Redesigning a minibinder for an oxidized purine nucleoside triphosphate hydrolase

The binder covers a stretch of β-sheet and the neighbouring loops on an oxidized purine nucleoside triphosphate hydrolase from the DPANN group. This surface mixes aromatic and aliphatic side chains with charged ones, and the 75-residue binder lays two helices across it. Every structure and outcome here is computed, not measured.

Target sequence: MDRPTKQATLCVICNEDEILLAMKKRGFGVGKYNGFGGKVNPGETIEEAVVRELEEESGLCAKVEDVQKVAELDFYFPYKPEWDQTVHVYLVRKYSGVPHETDEMAFEWFTRDTIPYDRMWDDDKYWLPLVLAGKKVEATFIFKEVQGESRVDYKDIKLKE

Starting binder: QRTFPGGMTLKEYIAQQMEEFERRVDEIEEKRAELERRRAAGGGPATEELAASLERDEAELIALFRYIQNLFKEA

Co-folded model of the target and the binder:
């Protein structure tokens, strides 16, 4: 199957017991939690995009050599194919700075047992527990639209060594 | 422009293909669960046949997905 041409990053800040997620405080999608990320710009590596997006969105700084790739996710949206993308997922344990809450964004730490999957993108519950357990993941997700929401319709999840 | 079986519109035909896609996904999930149960119980030649059948089903599903994706481009 031809892979999506759009490339994006997602990183999850973590310590031994917790992960840091961001949440929109207002506007469309308020209350939805996510990691940090965005599209990869021309001329930058995936890892460069990870650290750039992390700083832009949270103010946290990490070094390229300190980010750990843990998943590669291919997303397909038949009803909105312009959203098709490959997301490169990283864990970041080593960073500096303090995240700055704004009128638009809040940041919250969650233990593994308190991660709010029902307030996150529908795919997260299928792969995030695996990477937090130390697994490497390659996955394909095909979404359907249900009442304006994107929900996982098909998933193929492969563990890597 | 294009006509579909039974005089369906493109929108109606896409909906029908999406229903078939979901039906096949359910069948694949049932096979995955059965395969896992058989491997936990020790496996064997019948288990490997089920695994091969599952691989074929997954390939066919991806082909159907590509077909549906192309139908959406026509809409």
């Amino acid at each position: 199957m031809d892979r999506p041409t759009k490339q994006a990053t997602l990183c999850v800040i973590c310590n031994e017991d917790e992960i840091l997620l961001a949440m929109k405080k207002r506007g469309f999608g308020v209350g939805k939690y996510n990691g940090f990320g965005g599209k990869v710009n021309p001329g930058e590596t995936i890892e460069e995009a990870v650290v750039r997006e992390l700083e832009e969105e949270s103010g946290l700084c990490a070094k390229v050599e300190d980010v750990q790739k843990v998943a590669e996710l291919d997303f397909y949206f038949p009803y909105k194919p312009e959203w098709d993308q490959t997301v490169h997922v990283y864990l970041v344990r080593k960073y500096s700075g303090v995240p700055h809450e704004t009128d638009e964004m809040a940041f919250e730490w969650f233990t593994r047992d308190t991660i709010p999957y029902d307030r996150m993108w529908d795919d997260d519950k299928y792969w995030l527990p695996l990477v937090l357990a130390g697994k490497k993941v390659e996955a394909t997700f095909i979404f359907k639209e249900v009442q304006g929401e994107s929900r996982v319709d098909y998933k193929d999840i492969k563990l890597k060594e | 422009q294009r006509t579909f079986p039974g005089g369906m519109t493109l929108k109606e035909y896409i909906a029908q293909q999406m229903e078939e896609f979901e039906r096949r996904v359910d069948e694949i999930e049932e096979k995955r669960a059965e395969l896992e149960r058989r491997r936990a119980a020790g496996g064997g030649p019948a288990t490997e046949e089920l695994a091969a059948s599952l691989e074929r089903d997954e390939a066919e599903l991806i082909a159907l997905f590509r077909y549906i994706q192309n139908l959406f481009k026509e809409a």

Round 1 tries R32Q/F65L. Binder Arg32 hydrogen-bonds to target Tyr154 and the Lys155 backbone and forms a salt bridge with Asp156. Binder Phe65 rests against target Met1, Tyr76, Pro78 and Ile142. Would the pair help or hurt the interaction?

Result: Hurt, according to the prediction. The variant cannot be placed reliably, so its contacts are unknown, and this round alone cannot say which mutation is responsible.

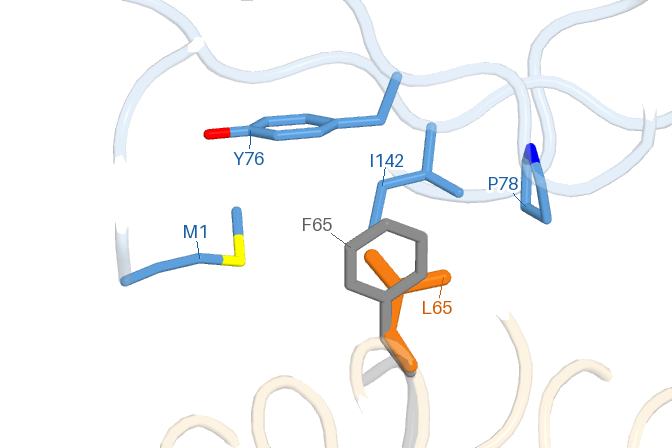
F65L overlaid on the earlier pose near target Met1, Tyr76, Pro78 and Ile142, with the old side chain gray, the new one orange and target residues blue. Throughout, dashed lines are the polar contacts of just the one model drawn; the text follows the consensus of the predictions, so the two can differ.

In round 2, R66A shortens binder Arg66, which touches target Met1 and hydrogen-bonds to the Asp2 backbone. Is binding predicted to drop?

Result: Yes, it is predicted to drop, and no dependable binding position emerges. Alanine is probably too short to reach this part of the target.

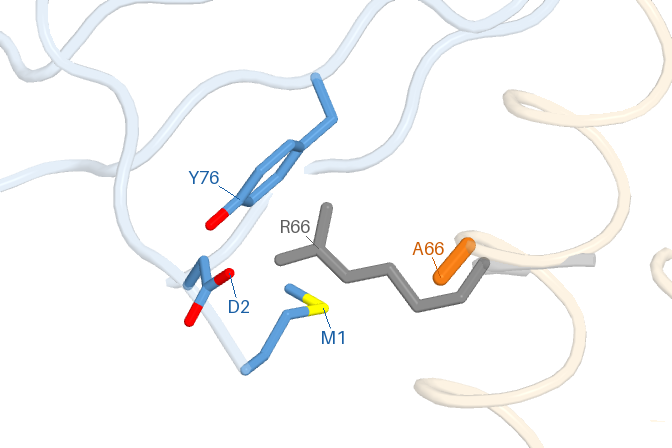
R66A overlaid on the earlier pose, near target Met1, Asp2 and Tyr76.

Round 3 tries F65L alone, replacing the ring that lies against target Met1, Tyr76, Pro78 and Ile142. Would you expect it to help the binder engage?

Result: No, predicted engagement seems about the same, and the starting design stays. Leucine keeps all those partners except Met1, while a few contacts on the binder's first helix disappear. This tolerance points to R32Q as the likely liability in round 1.

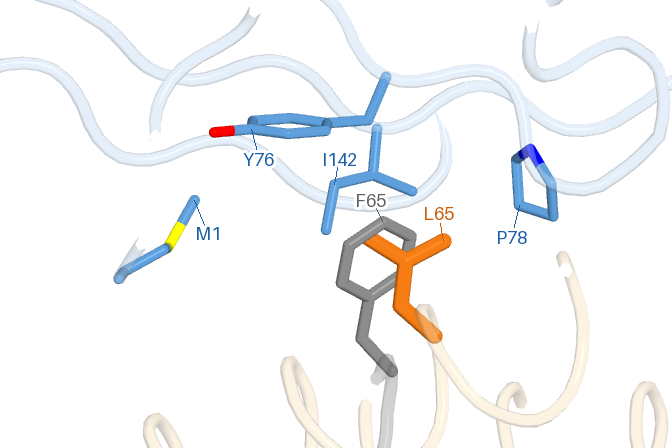
F65L beside target Met1, Tyr76, Pro78 and Ile142.

Round 4 brings V25K, placing a charge where binder Val25 leans on target Tyr154. Would it help or hurt?

Result: Hurt, in the model, which leaves the binder's placement uncertain. Lysine may give up valine's compact nonpolar contact without finding a good replacement.

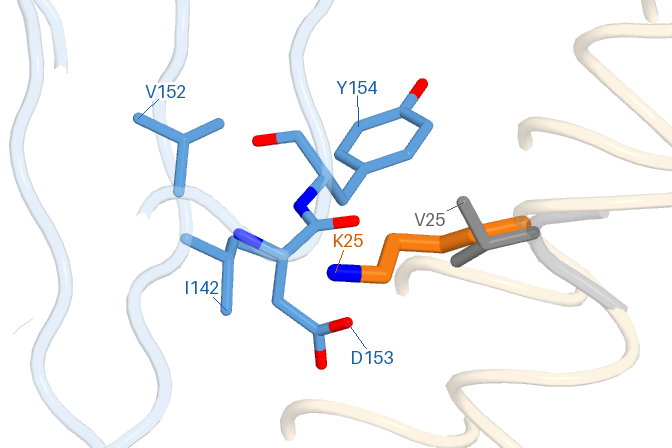
V25K overlaid on the earlier pose, near target Ile142, Asp153 and Tyr154.

For round 5, assume F65V puts a small branched side chain where phenylalanine meets target Met1, Tyr76, Pro78 and Ile142. Is binding predicted to drop?

Result: No, it is predicted to rise, and this becomes the best design so far. Valine keeps the contacts with Tyr76, Pro78 and Ile142. Binder Ile62 and Arg66 now reach target Tyr76, and Arg66 gains a salt bridge to target Asp84, although binder Glu22 loses its bridge to target Lys144. The smaller side chain may let the second helix settle more snugly.

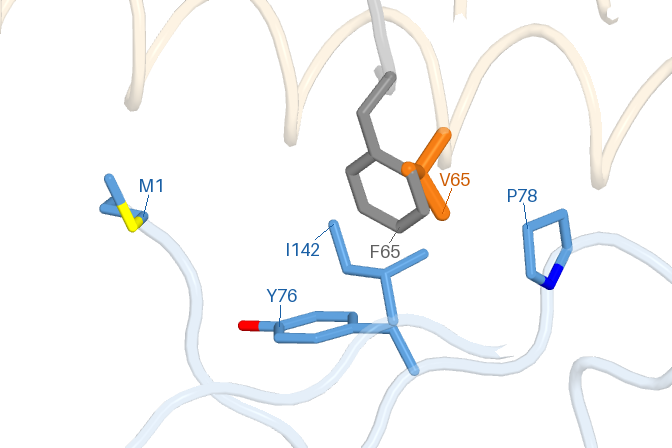
F65V beside target Met1, Tyr76, Pro78 and Ile142.

Round 6 adds R32Y/L61Q to that design. Binder Arg32 bonds with target Tyr154 and Asp156, and binder Leu61 sits against target Ile142 and Tyr154. Would you expect the pair to help?

Result: No, it is predicted to hinder engagement severely, with no trustworthy arrangement of the complex. Tyrosine cannot form a salt bridge, and glutamine brings a polar group to a nonpolar contact. Either could contribute.

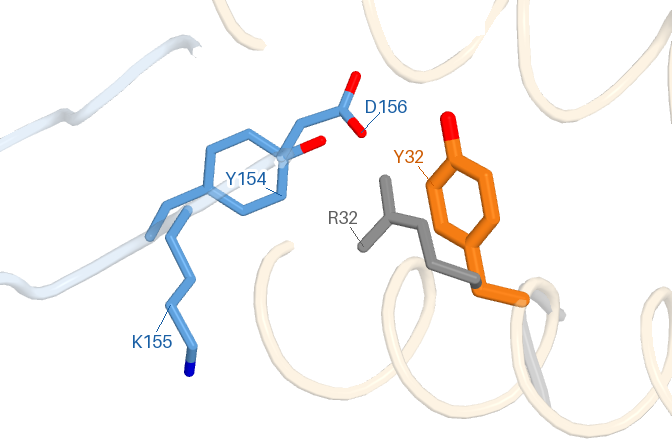
R32Y overlaid on the earlier pose, near target Tyr154, Lys155 and Asp156.

Round 7 reverses a charge with R66E. Binder Arg66 now engages the target's Asp2 backbone, Tyr76 and Asp84. Would this help or hurt?

Result: Hurt, by a large predicted margin. The binder has no clear placement, but a plausible cause is that glutamate replaces a salt bridge with repulsion from target Asp84.

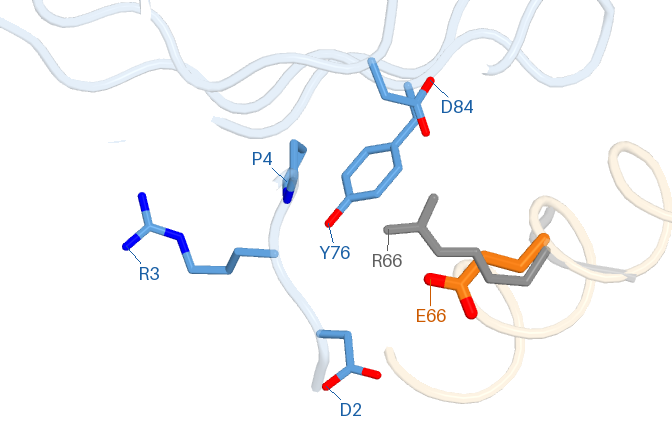
R66E overlaid on the earlier pose, near target Asp2, Tyr76 and Asp84.

In round 8, assume Q69L is introduced. Binder Gln69, on the second helix, hydrogen-bonds to the target's Phe77 backbone and Asp84 while touching Pro78 and Pro81. Is binding predicted to drop?

Result: Yes, it is predicted to drop sharply, and the new contacts cannot be read with confidence. Leucine is similar in size but its side chain makes no hydrogen bonds, which suggests that glutamine's amide matters.

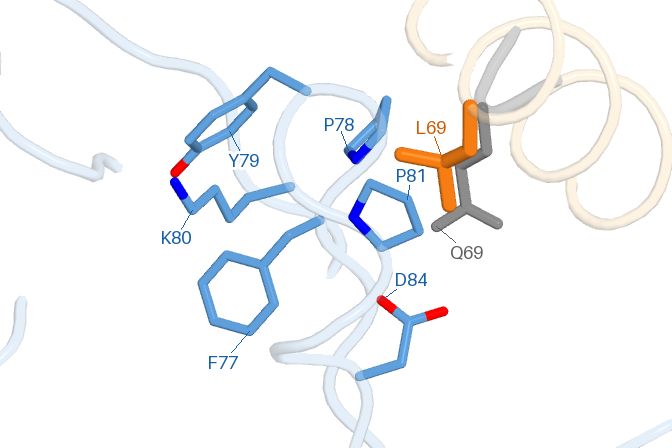
Q69L overlaid on the earlier pose, near target Phe77, Pro78, Pro81 and Asp84.

Round 9 tries Q69E/F72W, changing that same hydrogen-bonding glutamine along with binder Phe72, which covers target Pro78 and Tyr79. Would you expect better engagement?

Result: No, predicted engagement is far poorer, and the modelled complex is unreliable. Glutamate cannot donate glutamine's hydrogen bonds and may repel target Asp84, while tryptophan may crowd the loop. Their effects cannot be separated.

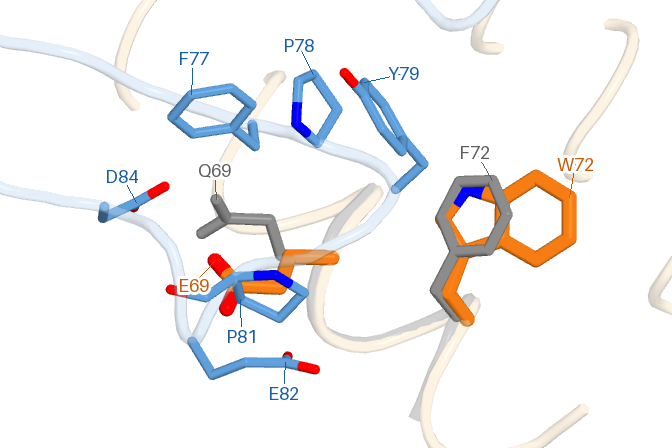
Q69E/F72W overlaid on the earlier pose, near target Phe77, Pro78, Tyr79 and Asp84.

Round 10 makes E58S/I68V. Binder Glu58 hydrogen-bonds to target Tyr154 but lies near Asp156, another acid. Binder Ile68 only grazes target Pro78. Would the pair help or hurt?

Result: Hurt, and badly, the prediction says, with no settled position for the binder. Both side chains get shorter, so lost reach is a possible cause, but neither mutation is tested alone.

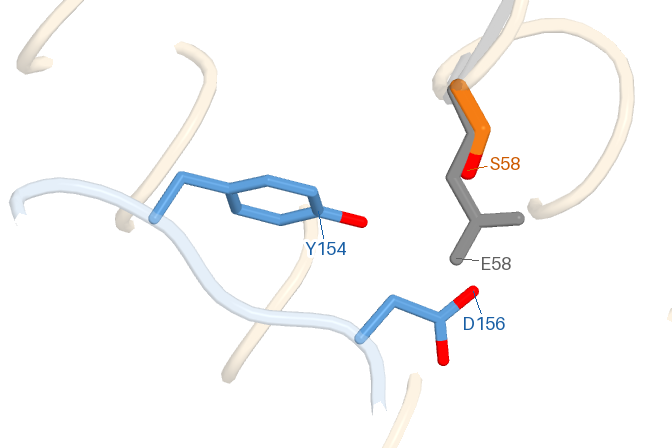
E58S overlaid on the earlier pose, near target Tyr154 and Asp156.

For round 11, assume V25R/E58K puts a positive charge on each helix. Binder Val25 and Glu58 both contact target Tyr154, with the glutamate close to target Asp156. Is binding predicted to drop?

Result: No, it is predicted to rise greatly, and both mutations join F65V in the best design so far. Arg25 lies along target Asp153 and Tyr154 and forms a salt bridge with Asp153, despite nearby Lys144. Binder Lys58 pairs with target Asp156, while binder Arg32 lets go of Tyr154 and Asp156. Matching the two acids probably explains the gain, though neither mutation can be credited alone. The contrast with V25K could reflect arginine's longer reach and flat head, or the accompanying mutation.

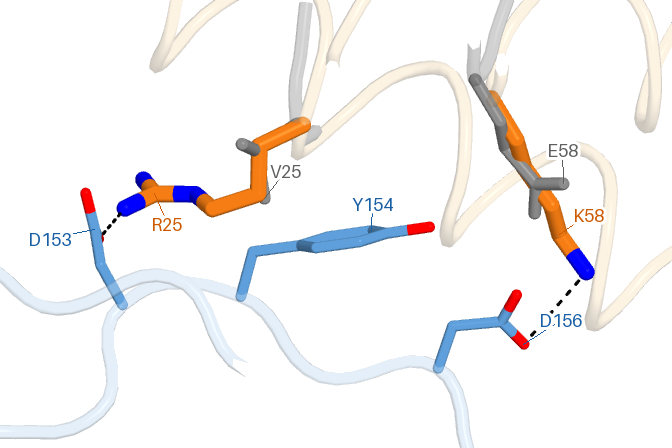
V25R/E58K beside target Asp153, Tyr154 and Asp156.

Round 12 tries I62M, where binder Ile62 touches target Met1, Tyr76 and Ile142. Would you expect the more flexible side chain to help?

Result: No, modelled engagement seems largely unaffected, and Ile62 stays. Methionine trades target Met1 for Thr140, and binder Arg66 shifts its salt bridge from target Asp84 to Asp2. Gains and losses appear to cancel.

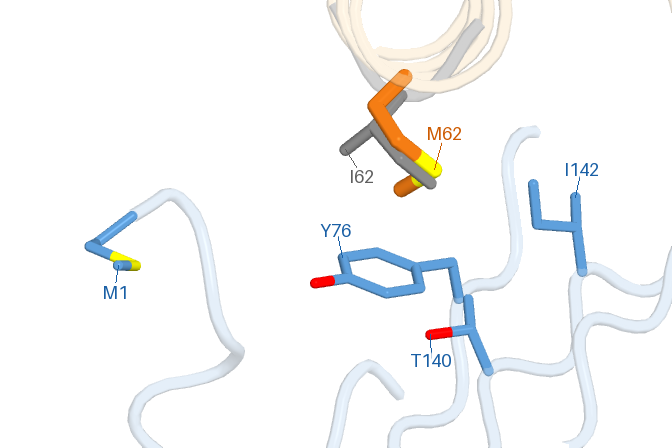
I62M beside target Met1, Tyr76, Thr140 and Ile142.

In round 13, L61Y installs an aromatic ring where binder Leu61 meets target Tyr154. Would it help or hurt?

Result: Hurt, with a steep fall in predicted binding and no credible placement. There may be too little room for a rigid ring and its hydroxyl group.

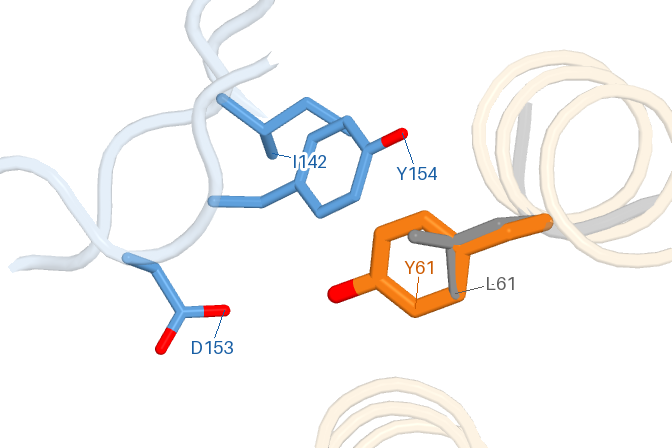
L61Y beside target Ile142, Asp153 and Tyr154.

For round 14, assume F72V removes the binder ring that lies over target Pro78 and Tyr79. Is binding predicted to drop?

Result: No, it is predicted to rise, and F72V is carried forward. Valine keeps only the Tyr79 contact, but binder Ile14 and Met18 now reach that target tyrosine too. Removing bulk seems to give the first helix access to the loop.

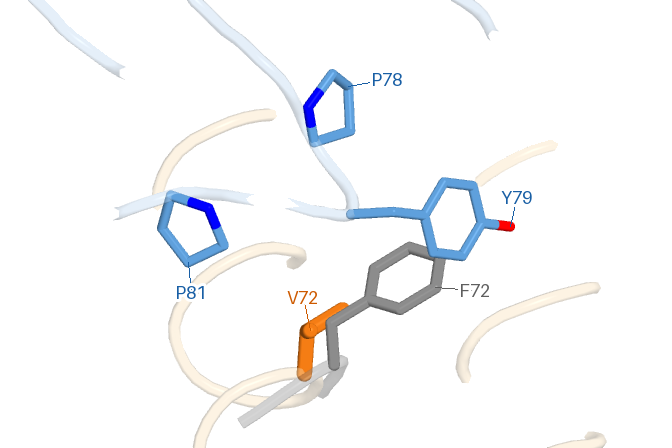
F72V beside target Pro78, Tyr79 and Pro81.

Round 15 tries R25V/V72Y. Binder Arg25 pairs with target Asp153 and touches Tyr154, while binder Val72 touches target Tyr79. Would you expect this to help?

Result: No, it is predicted to hinder engagement. Val25 retains only target Tyr154. Tyr72 reaches target Pro78 and Tyr79, but binder Ile14 and Met18 lose their hold on Tyr79. The missing salt bridge, the restored bulk or both could be responsible.

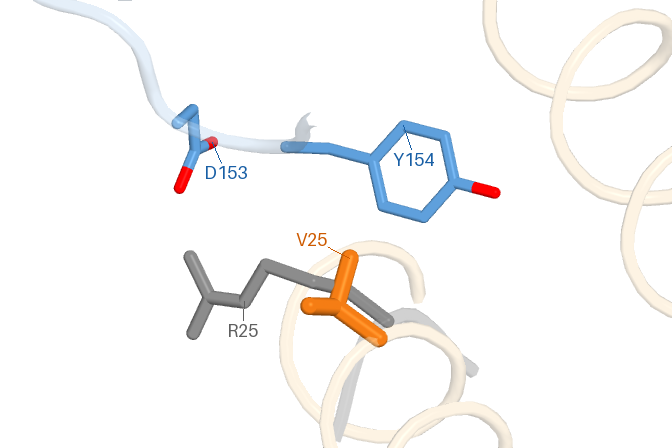
R25V beside target Asp153 and Tyr154.

Round 16 makes R66L. Binder Arg66 here hydrogen-bonds to the backbone of target Asp2 and Arg3 and pairs with Asp84. Would leucine help or hurt?

Result: Neither, really. Predicted binding is about level, and Arg66 stays. Leucine gives up the polar bonds and rests against target Tyr76. That nonpolar contact may compensate in a way that alanine and glutamate, tried in earlier designs, cannot.

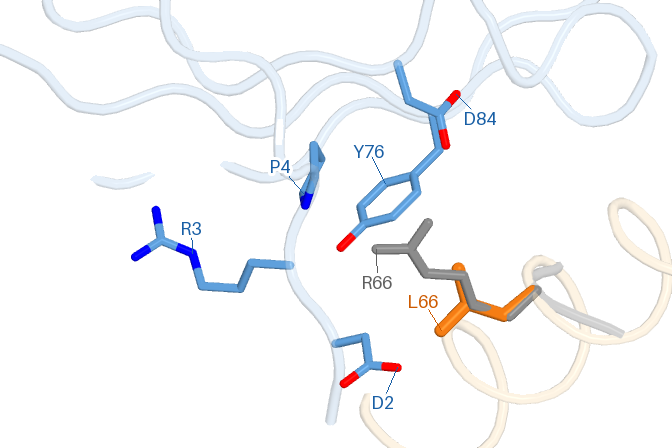
R66L beside target Asp2, Arg3, Tyr76 and Asp84.

In round 17, assume K58D/L61F is introduced. Binder Lys58 forms a salt bridge with target Asp156, and binder Leu61 touches target Tyr154. Is binding predicted to drop?

Result: Yes, a large drop is predicted, and the binder's position becomes uncertain. Aspartate probably repels Asp156, and phenylalanine may crowd the site as suggested for L61Y, but their shares are unknown.

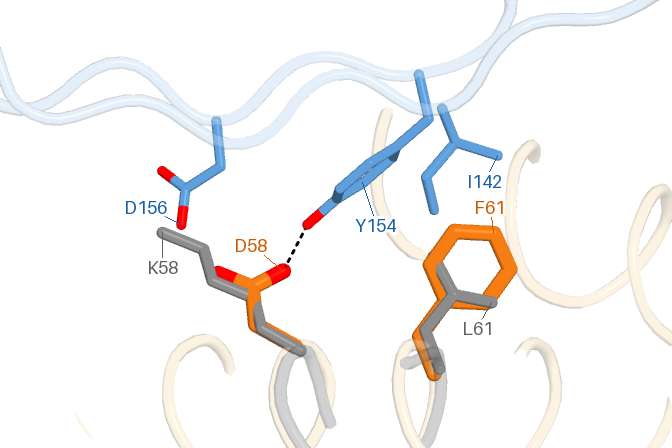
K58D/L61F beside target Ile142, Tyr154 and Asp156.

Round 18 tries F21M on the first helix, where binder Phe21 presses against target Ile142. Would you expect it to help the binder engage?

Result: No, it is expected to hinder engagement. Methionine touches target Pro78 as well as Ile142. Elsewhere some contacts are gained, while binder Ile14 loses target Tyr79 and binder Glu22 nears the like-charged target Asp153. These mixed changes do not clearly explain the decline.

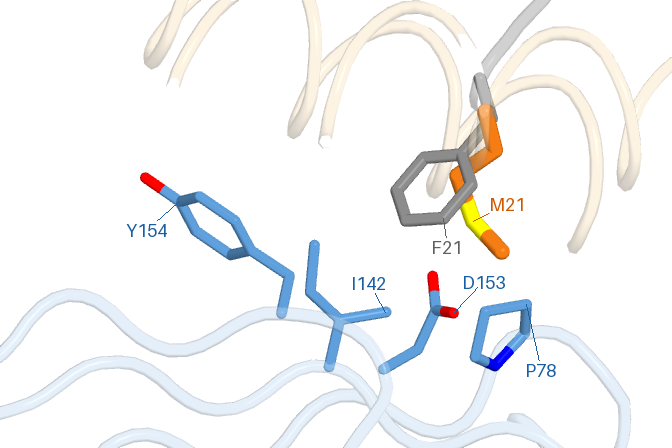
F21M beside target Pro78, Ile142, Asp153 and Tyr154.

The best design overall comes from round 14 and carries V25R/E58K/F65V/F72V. It is predicted to bind far better than the starting design, and its interface is modelled with confidence.

Final binder: QRTFPGGMTLKEYIAQQMEEFERRRDEIEEKRAELERRRAAGGGPATEELAASLERDKAELIALVRYIQNLVKEA

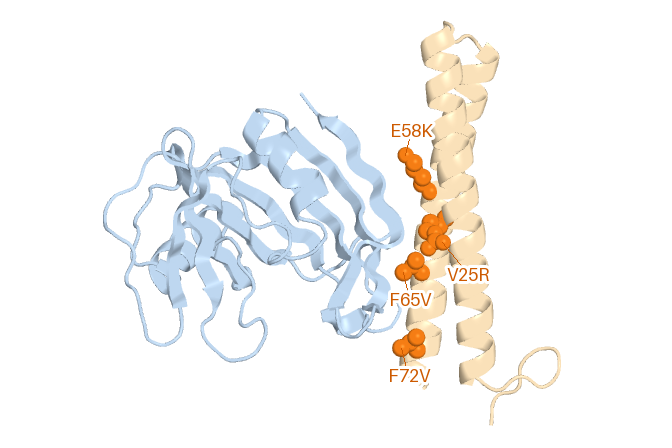
The final complex, with the target pale blue, the binder pale orange and the side chains that differ from the start as orange spheres.

What does this target want from a binder? Over the target's Tyr76, Pro78, Tyr79 and Ile142, the predictions favor compact nonpolar side chains at binder positions 65 and 72, where valine appears to let neighbouring residues reach the surface. Each site has its own preference, however. Binder position 21 does better with phenylalanine than methionine, position 62 accepts isoleucine or methionine, and position 61 is best left as leucine against target Tyr154.

At the target's Asp153 and Asp156, the predictions favor positive partners, supplied together by binder Arg25 and Lys58. Near target Asp84 they favor the hydrogen-bonding amide of binder Gln69, with either arginine or leucine at position 66. They argue against acids facing these aspartates, alanine at 66, leucine at 69, a lone change to lysine at 25, and aromatic bulk at 61 or 72.